The starting design is an antibody Fv, with heavy (HC) and light (LC) variable domains, that sits against strands and adjoining loops of a lipocalin/cytosolic fatty-acid binding domain-containing protein from Neoheterodontei. Every structure and binding outcome here is computed, and none is measured.

Target sequence: MKDLVGKWKLDWDRNDNFEEYLKAVGLNILFRKAGKAVVPTEVIEQVDDDTWSLYVTASVRHSHLKFRFGEEVHETTMDGRKCVSTFSVNDDGVLVQYQRSLNPSVPDTVITRKRSSSNLFIQEYEAVGTKVKSTRKFIRLES

Starting design: VH: QVQLQESGAELVRPGASVKLSCKASGYNSIPYYINWVKQRPGQGLEWIGNILPVLDRTNYNQKFKDKATLTVDKSSNTAYIQLSSPTSEDSAVYYCTRFTLYDRYWGQGTTLTVSA VL: DIQLTQSPALMSASPGEKVTMTCSASSSVKYVYWYQQKPRSSPKPWIYLTSKLASGVPARFSGSGSGTSYSLTISSMEAEDAATYYCQQKSNGVLTFGGGTKLELK

Predicted structure:
Amino acid sequence: MKDLVGKWKLDWDRNDNFEEYLKAVGLNILFRKAGKAVVPTEVIEQVDDDTWSLYVTASVRHSHLKFRFGEEVHETTMDGRKCVSTFSVNDDGVLVQYQRSLNPSVPDTVITRKRSSSNLFIQEYEAVGTKVKSTRKFIRLES
Amino acid sequence: QVQLQESGAELVRPGASVKLSCKASGYNSIPYYINWVKQRPGQGLEWIGNILPVLDRTNYNQKFKDKATLTVDKSSNTAYIQLSSPTSEDSAVYYCTRFTLYDRYWGQGTTLTVSA
Amino acid sequence: DIQLTQSPALMSASPGEKVTMTCSASSSVKYVYWYQQKPRSSPKPWIYLTSKLASGVPARFSGSGSGTSYSLTISSMEAEDAATYYCQQKSNGVLTFGGGTKLELK
Repeated sequence: MKDLVGKWKLDWDRNDNFEEYLKAVGLNILFRKAGKAVVPTEVIEQVDDDTWSLYVTASVRHSHLKFRFGEEVHETTMDGRKCVSTFSVNDDGVLVQYQRSLNPSVPDTVITRKRSSSNLFIQEYEAVGTKVKSTRKFIRLES
Repeated sequence: QVQLQESGAELVRPGASVKLSCKASGYNSIPYYINWVKQRPGQGLEWIGNILPVLDRTNYNQKFKDKATLTVDKSSNTAYIQLSSPTSEDSAVYYCTRFTLYDRYWGQGTTLTVSA
Repeated sequence: DIQLTQSPALMSASPGEKVTMTCSASSSVKYVYWYQQKPRSSPKPWIYLTSKLASGVPARFSGSGSGTSYSLTISSMEAEDAATYYCQQKSNGVLTFGGGTKLELK
């Protein structure tokens, strides 16, 4: 988990299938095209022994989650969905976010974050029950 | 409190299908892998495979791919292992587990005896 | 798949003796976990992340290692430490256990 700490920017050229993911969670074509063009920065920090922080910025939008493993956190996603997320870390060191949609007609999402190398982490989105997956690659930013 | 409650001991004849259960409680089991581990009498531990309930995703030890089928009923928070065509080699204690980077939870184990 | 080889398979120690057992991996692994198992009981988490003691584990236990070579040490054997110890790792979605070291009180 600590190996994910840092500031990370989406590598625009390695954002696979994200438009199809957005379609699966109910975004219309205008919002899908807008969402595909966004290049977010993610900051992961440990706040204290039990508390973690995920800060996501993209253009003028931002979100900030403070979370403890296993505890629910309410959020509005960058694309506007109201969700309740639960974070855990599996025994491979992969951060898992189960993002439950408060709209029952919209699929839940599983988001995984795994450090692939010192300067690369891989984020995967999967819309539950649809088998639609998106792989997004983030590059470490020097502060 | 995290609890993994396994089904009771079973005695079956060779070839009779058998399905063992593991009920999770005290946490939201949906986003966590459930592992299954086999231990024959006087022998070591063998990982059979796991299942992730939220995605219905399974991973199998190749040794057990044709022997074990892992399923889950999300509404009851219960994971299952089904053993095909049991033989005396399948007589063992079967554990379900929930492993995270920081936590290791084990069920109490289910003894399966495949009689001659 | 990564194989874990535990040595020795069987050992004895008198009260007060230092005990060391090993877990060797066929290729490099990130962490090793250890379990203590007594007869008719499920394995108990003992050491996690190679060197961190699980809750309730006596301070006489320690774990160390990196790469392919890992060990569990008891600084001074006590009668209650007689048990079988298993090491475990996970790599590429595959879990493997060592064959176990049975520690008997002499």

Residues are numbered sequentially along each chain. HC Pro31, Tyr32, Val54 and Leu55 cover a target surface that includes Ser88, Tyr98, Val110 and Val128, while HC Arg57 forms a salt bridge with target Glu126. HC Leu101 and Tyr102 rest on target Val89, with Leu101 adding a backbone hydrogen bond. HC Arg104 and LC Lys90 pair with target Asp91.

The HC P31M, V54W and R57H mutant shows greatly reduced predicted binding. Originally, Pro31 and Val54 both lean on target Tyr98, and Arg57 pairs with target Glu126. The mutant cannot be placed reliably, so its contacts are unknown. Tryptophan's bulk or the loss of arginine's charge could be responsible.

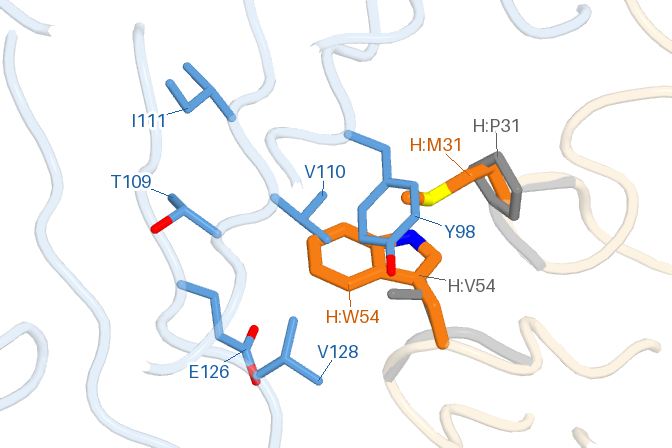
HC V54W and P31M overlaid on the earlier pose near target Tyr98 and Val110, with old side chains gray, new ones orange and target residues blue. Each close-up shows one of several predicted models, with close polar atoms joined by dashes; some don't hold up in repeat predictions, and the text doesn't count them.

For HC P31V with V54L, the predicted call is much weaker binding. Pro31 meets target Tyr98, and Val54 fits against target Tyr98, Val110 and Val128, but no dependable pose emerges after replacement. Both new residues are nonpolar, which suggests that this patch also selects for shape.

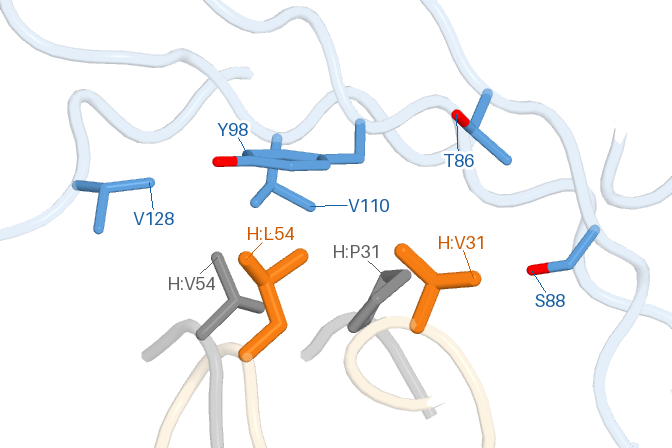
HC V54L and P31V near target Tyr98, Val110 and Val128.

LC K30S has essentially no predicted effect. Lys30 forms a salt bridge with target Asp3, whereas serine makes no lasting contact. The bridge seems dispensable, as often happens when water can solvate both charges. The starting design remains the running best.

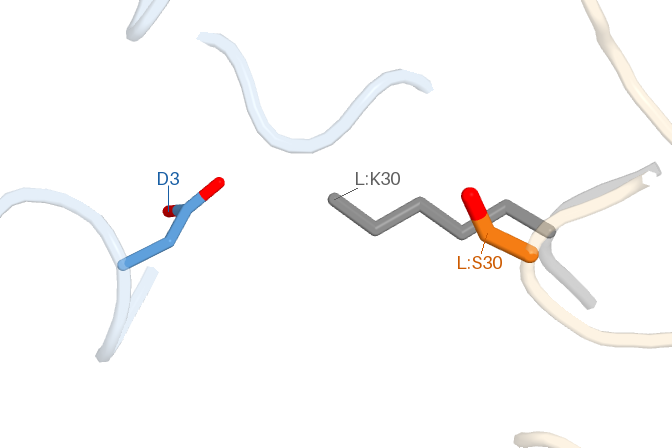
LC K30S beside target Asp3.

With HC P31I and LC K30S, predicted affinity improves. Where proline meets only target Tyr98, isoleucine also reaches Thr86 and Ser88, with a backbone hydrogen bond to Ser88. LC Ser30 still has no steady partner. Elsewhere, contacts with target Asn90 and Met1 appear, while HC Val54 leaves target Val128 and HC Leu101 loses its backbone bond. Since K30S alone is neutral, P31I probably supplies the gain. Both replacements are carried forward.

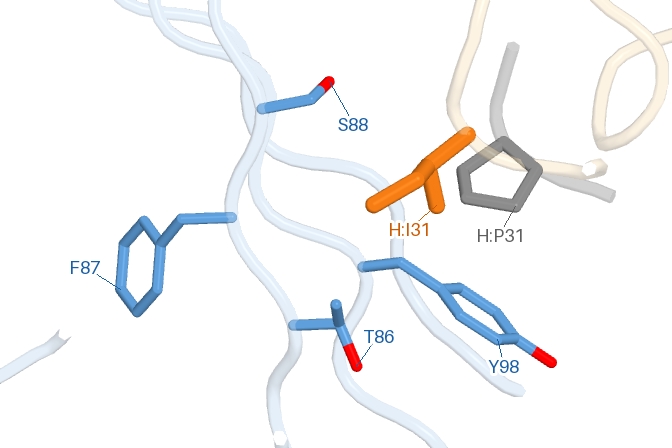
HC P31I with target Thr86, Ser88 and Tyr98.

The HC I31W mutant is predicted to bind far less tightly than the running best. Isoleucine's fit against target Thr86, Ser88 and Tyr98 gives way to an uncertain placement. The rigid indole ring is probably too large for this spot.

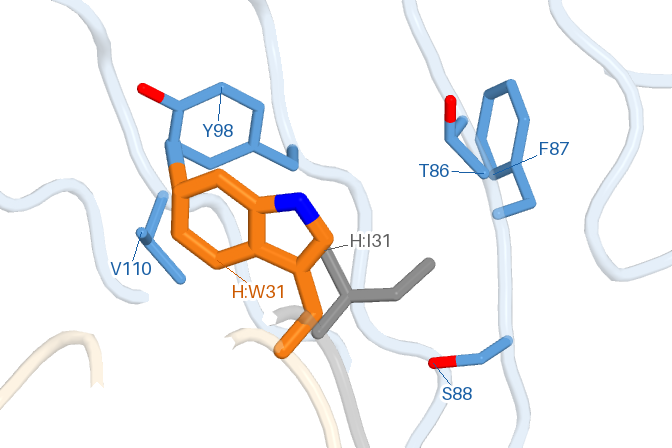
HC I31W with target Thr86, Ser88 and Tyr98.

According to the prediction, HC T100I makes the binder much worse at holding the target. Thr100 only grazes target Val89, Asn90 and Asp91, yet the mutant has no trustworthy pose. Such light contacts do not explain the loss, though threonine may help shape its own loop, CDR-H3.

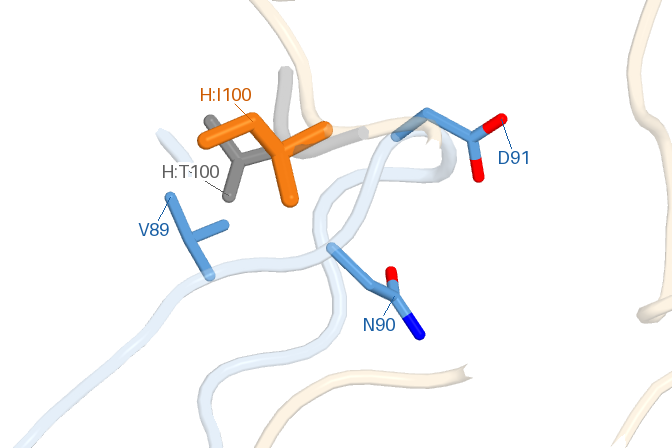
HC T100I near target Val89, Asn90 and Asp91.

The HC L55I and LC L95H mutant shows sharply reduced predicted binding. Leu55 lies against target Val110 and Glu126, and Leu95 brushes target Asp91. The new contacts cannot be assigned. Branching closer to the backbone at HC 55 could spoil the fit, as could a polar ring at LC 95.

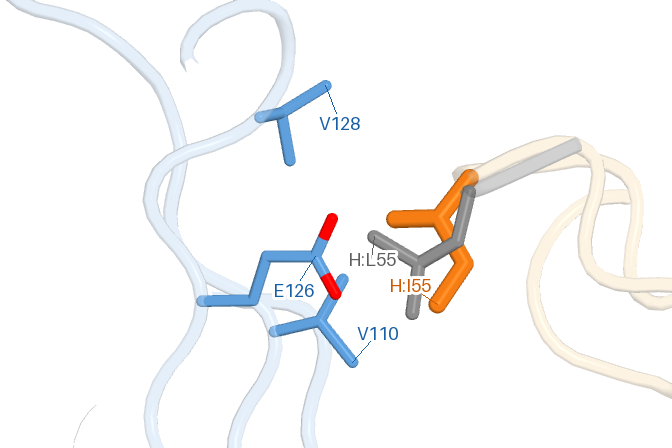
HC L55I near target Val110, Glu126 and Val128.

For HC Y33S, the predicted call is enhanced binding. Tyrosine touches target Asn90, and serine gives up that contact. However, HC Leu101 regains its backbone hydrogen bond with target Val89, although HC Ile31 loses its bond to target Ser88 and HC Tyr102 leaves target Met1. Removing the ring may let CDR-H3 settle more comfortably. This mutant becomes the running best.

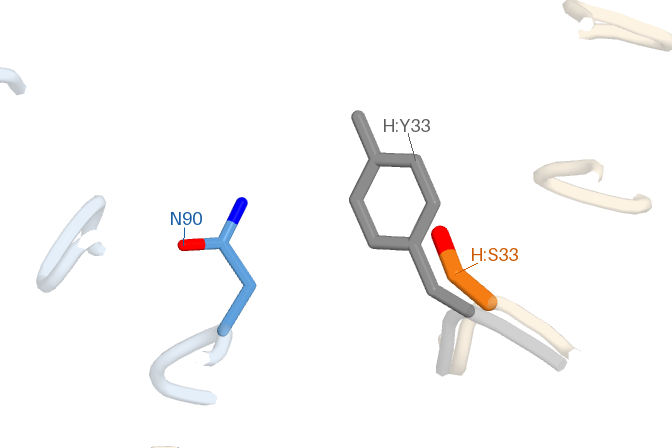
HC Y33S beside target Asn90.

HC L101N is predicted to be strongly unfavorable. Leucine nestles against target Met1, Val89 and Gly93 while bonding to the Val89 backbone. With asparagine, no convincing complex forms. Asparagine offers the same backbone groups, so the likely cost is losing the nonpolar side chain that holds them in place.

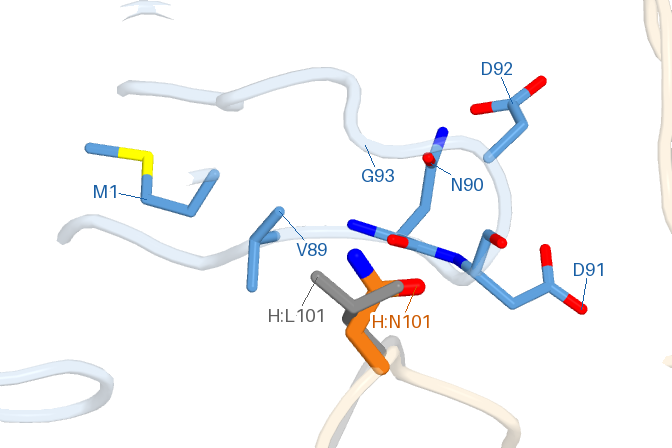
HC L101N among target Met1, Val89 and Gly93.

With HC I30V and L55R, predicted affinity worsens greatly. Valine keeps isoleucine's contact with target Tyr98. Arg55 trades leucine's packing against target Val110 and Glu126 for salt bridges to Glu124 and Glu126, and HC Arg57 loses its own bridge to Glu126. The new charge pairs may not repay the lost packing and the displaced neighbor.

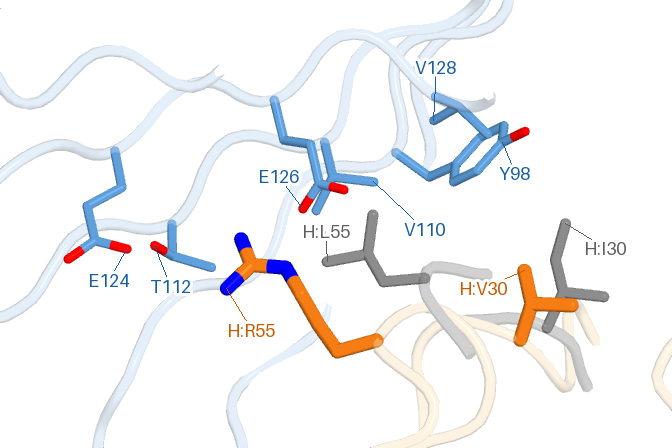
HC L55R and I30V with target Tyr98, Val110, Glu124 and Glu126.

The HC L55Q and R104S mutant is expected to bind far less tightly than the running best. There, Leu55 covers target Val110 and Glu126, and Arg104 now only skims target Asp91. The mutant's position is unresolved. A polar amide beside Val110, or less positive charge near Asp91, could be at fault.

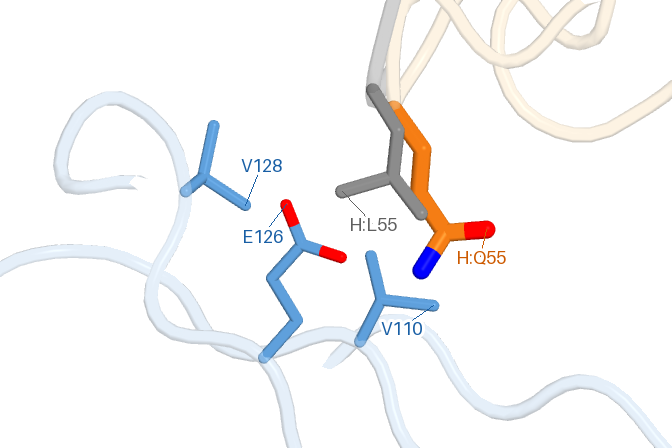
HC L55Q overlaid on the earlier pose near target Val110 and Glu126.

According to the prediction, HC L55H with R104Y makes the binder much worse at holding the target. The same contacts with target Val110, Glu126 and Asp91 are at stake, and again no reliable pose results. This pair also adds polarity at HC 55 while removing a charge at HC 104, so the two explanations remain entangled.

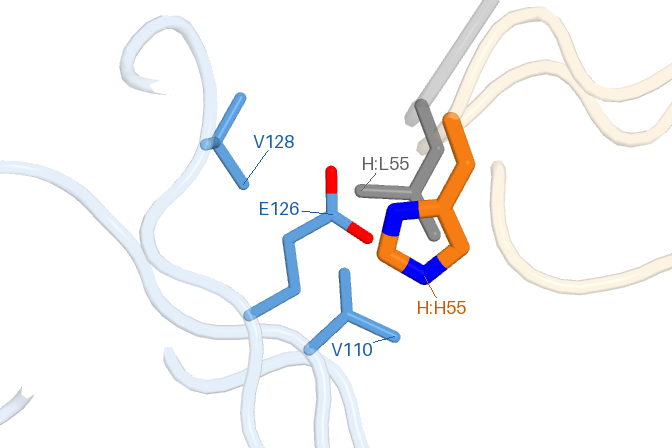
HC L55H overlaid on the earlier pose near target Val110 and Glu126.

The HC R104K mutant shows roughly unchanged predicted binding. Lysine, like arginine, makes only glancing contact with target Asp91, suggesting that either positive side chain suits this acidic loop. The running best keeps arginine.

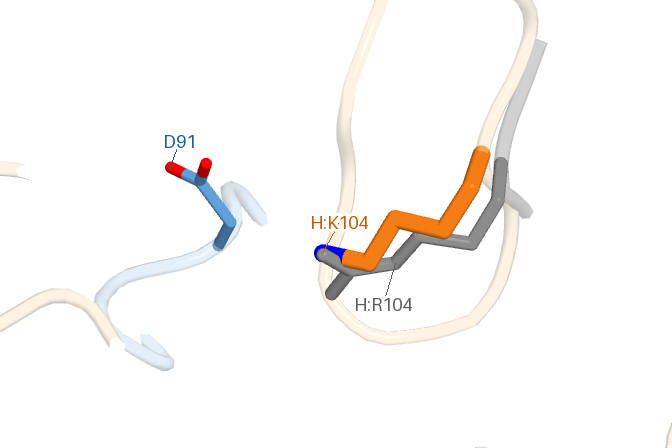
HC R104K beside target Asp91.

For HC F99R with T100L, the predicted call is greatly reduced binding. Phe99 rests on target Asp91 and Thr100 lightly touches the same stretch, but the mutant's docking is uncertain. An arginine near an aspartate is no guarantee of a gain. As with T100I, a disturbed loop shape is one possible cause.

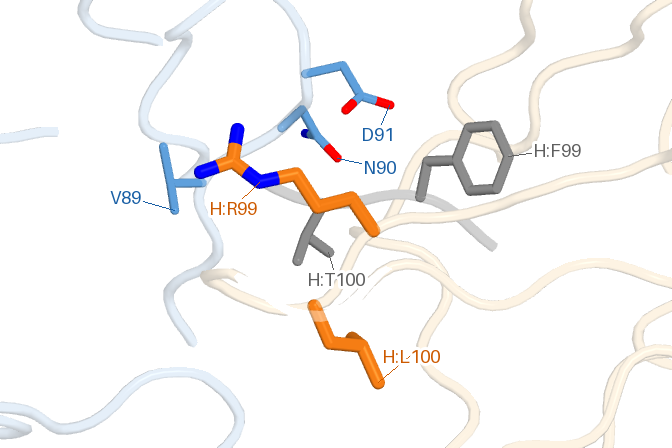
HC F99R and T100L near target Val89, Asn90 and Asp91.

HC I31V with V54L is computed to be highly unfavorable. The shorter Val31 keeps target Tyr98 but loses Thr86. Leu54 adds target Val128 to its contacts with Tyr98 and Val110, while HC Leu55 loses Val110. Lost reach at one position or crowding at the other could explain the drop.

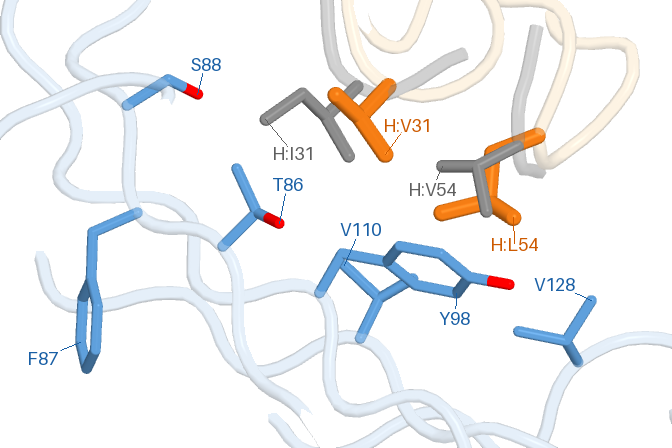
HC V54L and I31V with target Thr86, Tyr98, Val110 and Val128.

With HC I30V, I31M and L55F, predicted affinity improves. Val30 retains target Tyr98, and Phe55 retains target Val110 and Glu126. Met31 keeps target Thr86 and Tyr98 and extends to Phe87 and Val96, plausibly because its flexible chain can follow the surface. HC Val54 recovers target Val128, while LC Lys90 loses its bridge to target Asp91. No replacement can be credited separately, and all three are kept.

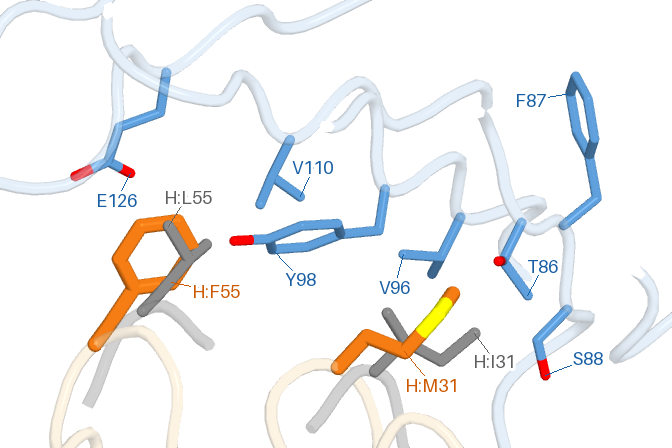
HC I31M and L55F with target Phe87, Val96, Tyr98, Val110 and Glu126.

This last mutant is the overall best, predicted to bind far better than the start and with a confidently modelled interface. It carries HC I30V, P31M, Y33S and L55F, plus LC K30S.

Final design: VH: QVQLQESGAELVRPGASVKLSCKASGYNSVMYSINWVKQRPGQGLEWIGNILPVFDRTNYNQKFKDKATLTVDKSSNTAYIQLSSPTSEDSAVYYCTRFTLYDRYWGQGTTLTVSA VL: DIQLTQSPALMSASPGEKVTMTCSASSSVSYVYWYQQKPRSSPKPWIYLTSKLASGVPARFSGSGSGTSYSLTISSMEAEDAATYYCQQKSNGVLTFGGGTKLELK

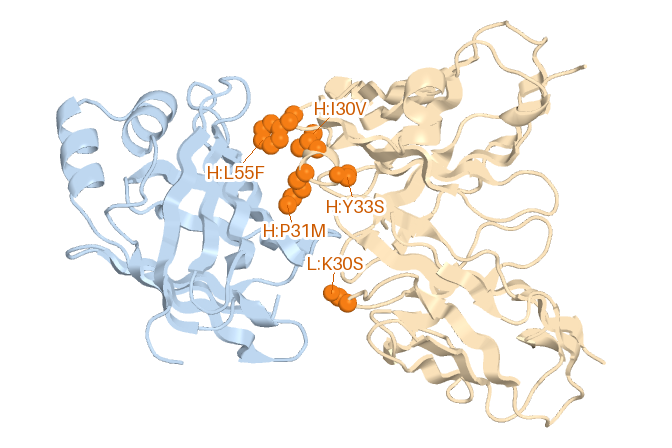
The final complex, with the target pale blue, the binder pale orange and side chains that differ from the start as orange spheres.

The predictions favor well-fitted nonpolar side chains over target Tyr98 and Val110. That means isoleucine or methionine at HC 31, valine at HC 54, and leucine or phenylalanine at HC 55, with HC Arg57 pairing with target Glu126. Context matters, since Met31 appears in both a poor mutant and the best one. Around target Val89, they favor HC Leu101 with its backbone hydrogen bond, HC Tyr102 alongside, and a small serine at HC 33. HC Arg104 and LC Lys90 complement target Asp91 and Asp92, whereas the bridge to target Asp3 appears optional.

The clearest things to avoid are tryptophan at HC 31, isoleucine at HC 100 and asparagine at HC 101. Larger residues at HC 54, valine at HC 31, and isoleucine or polar residues at HC 55 are also disfavored in the predictions, although that evidence comes only from combined replacements.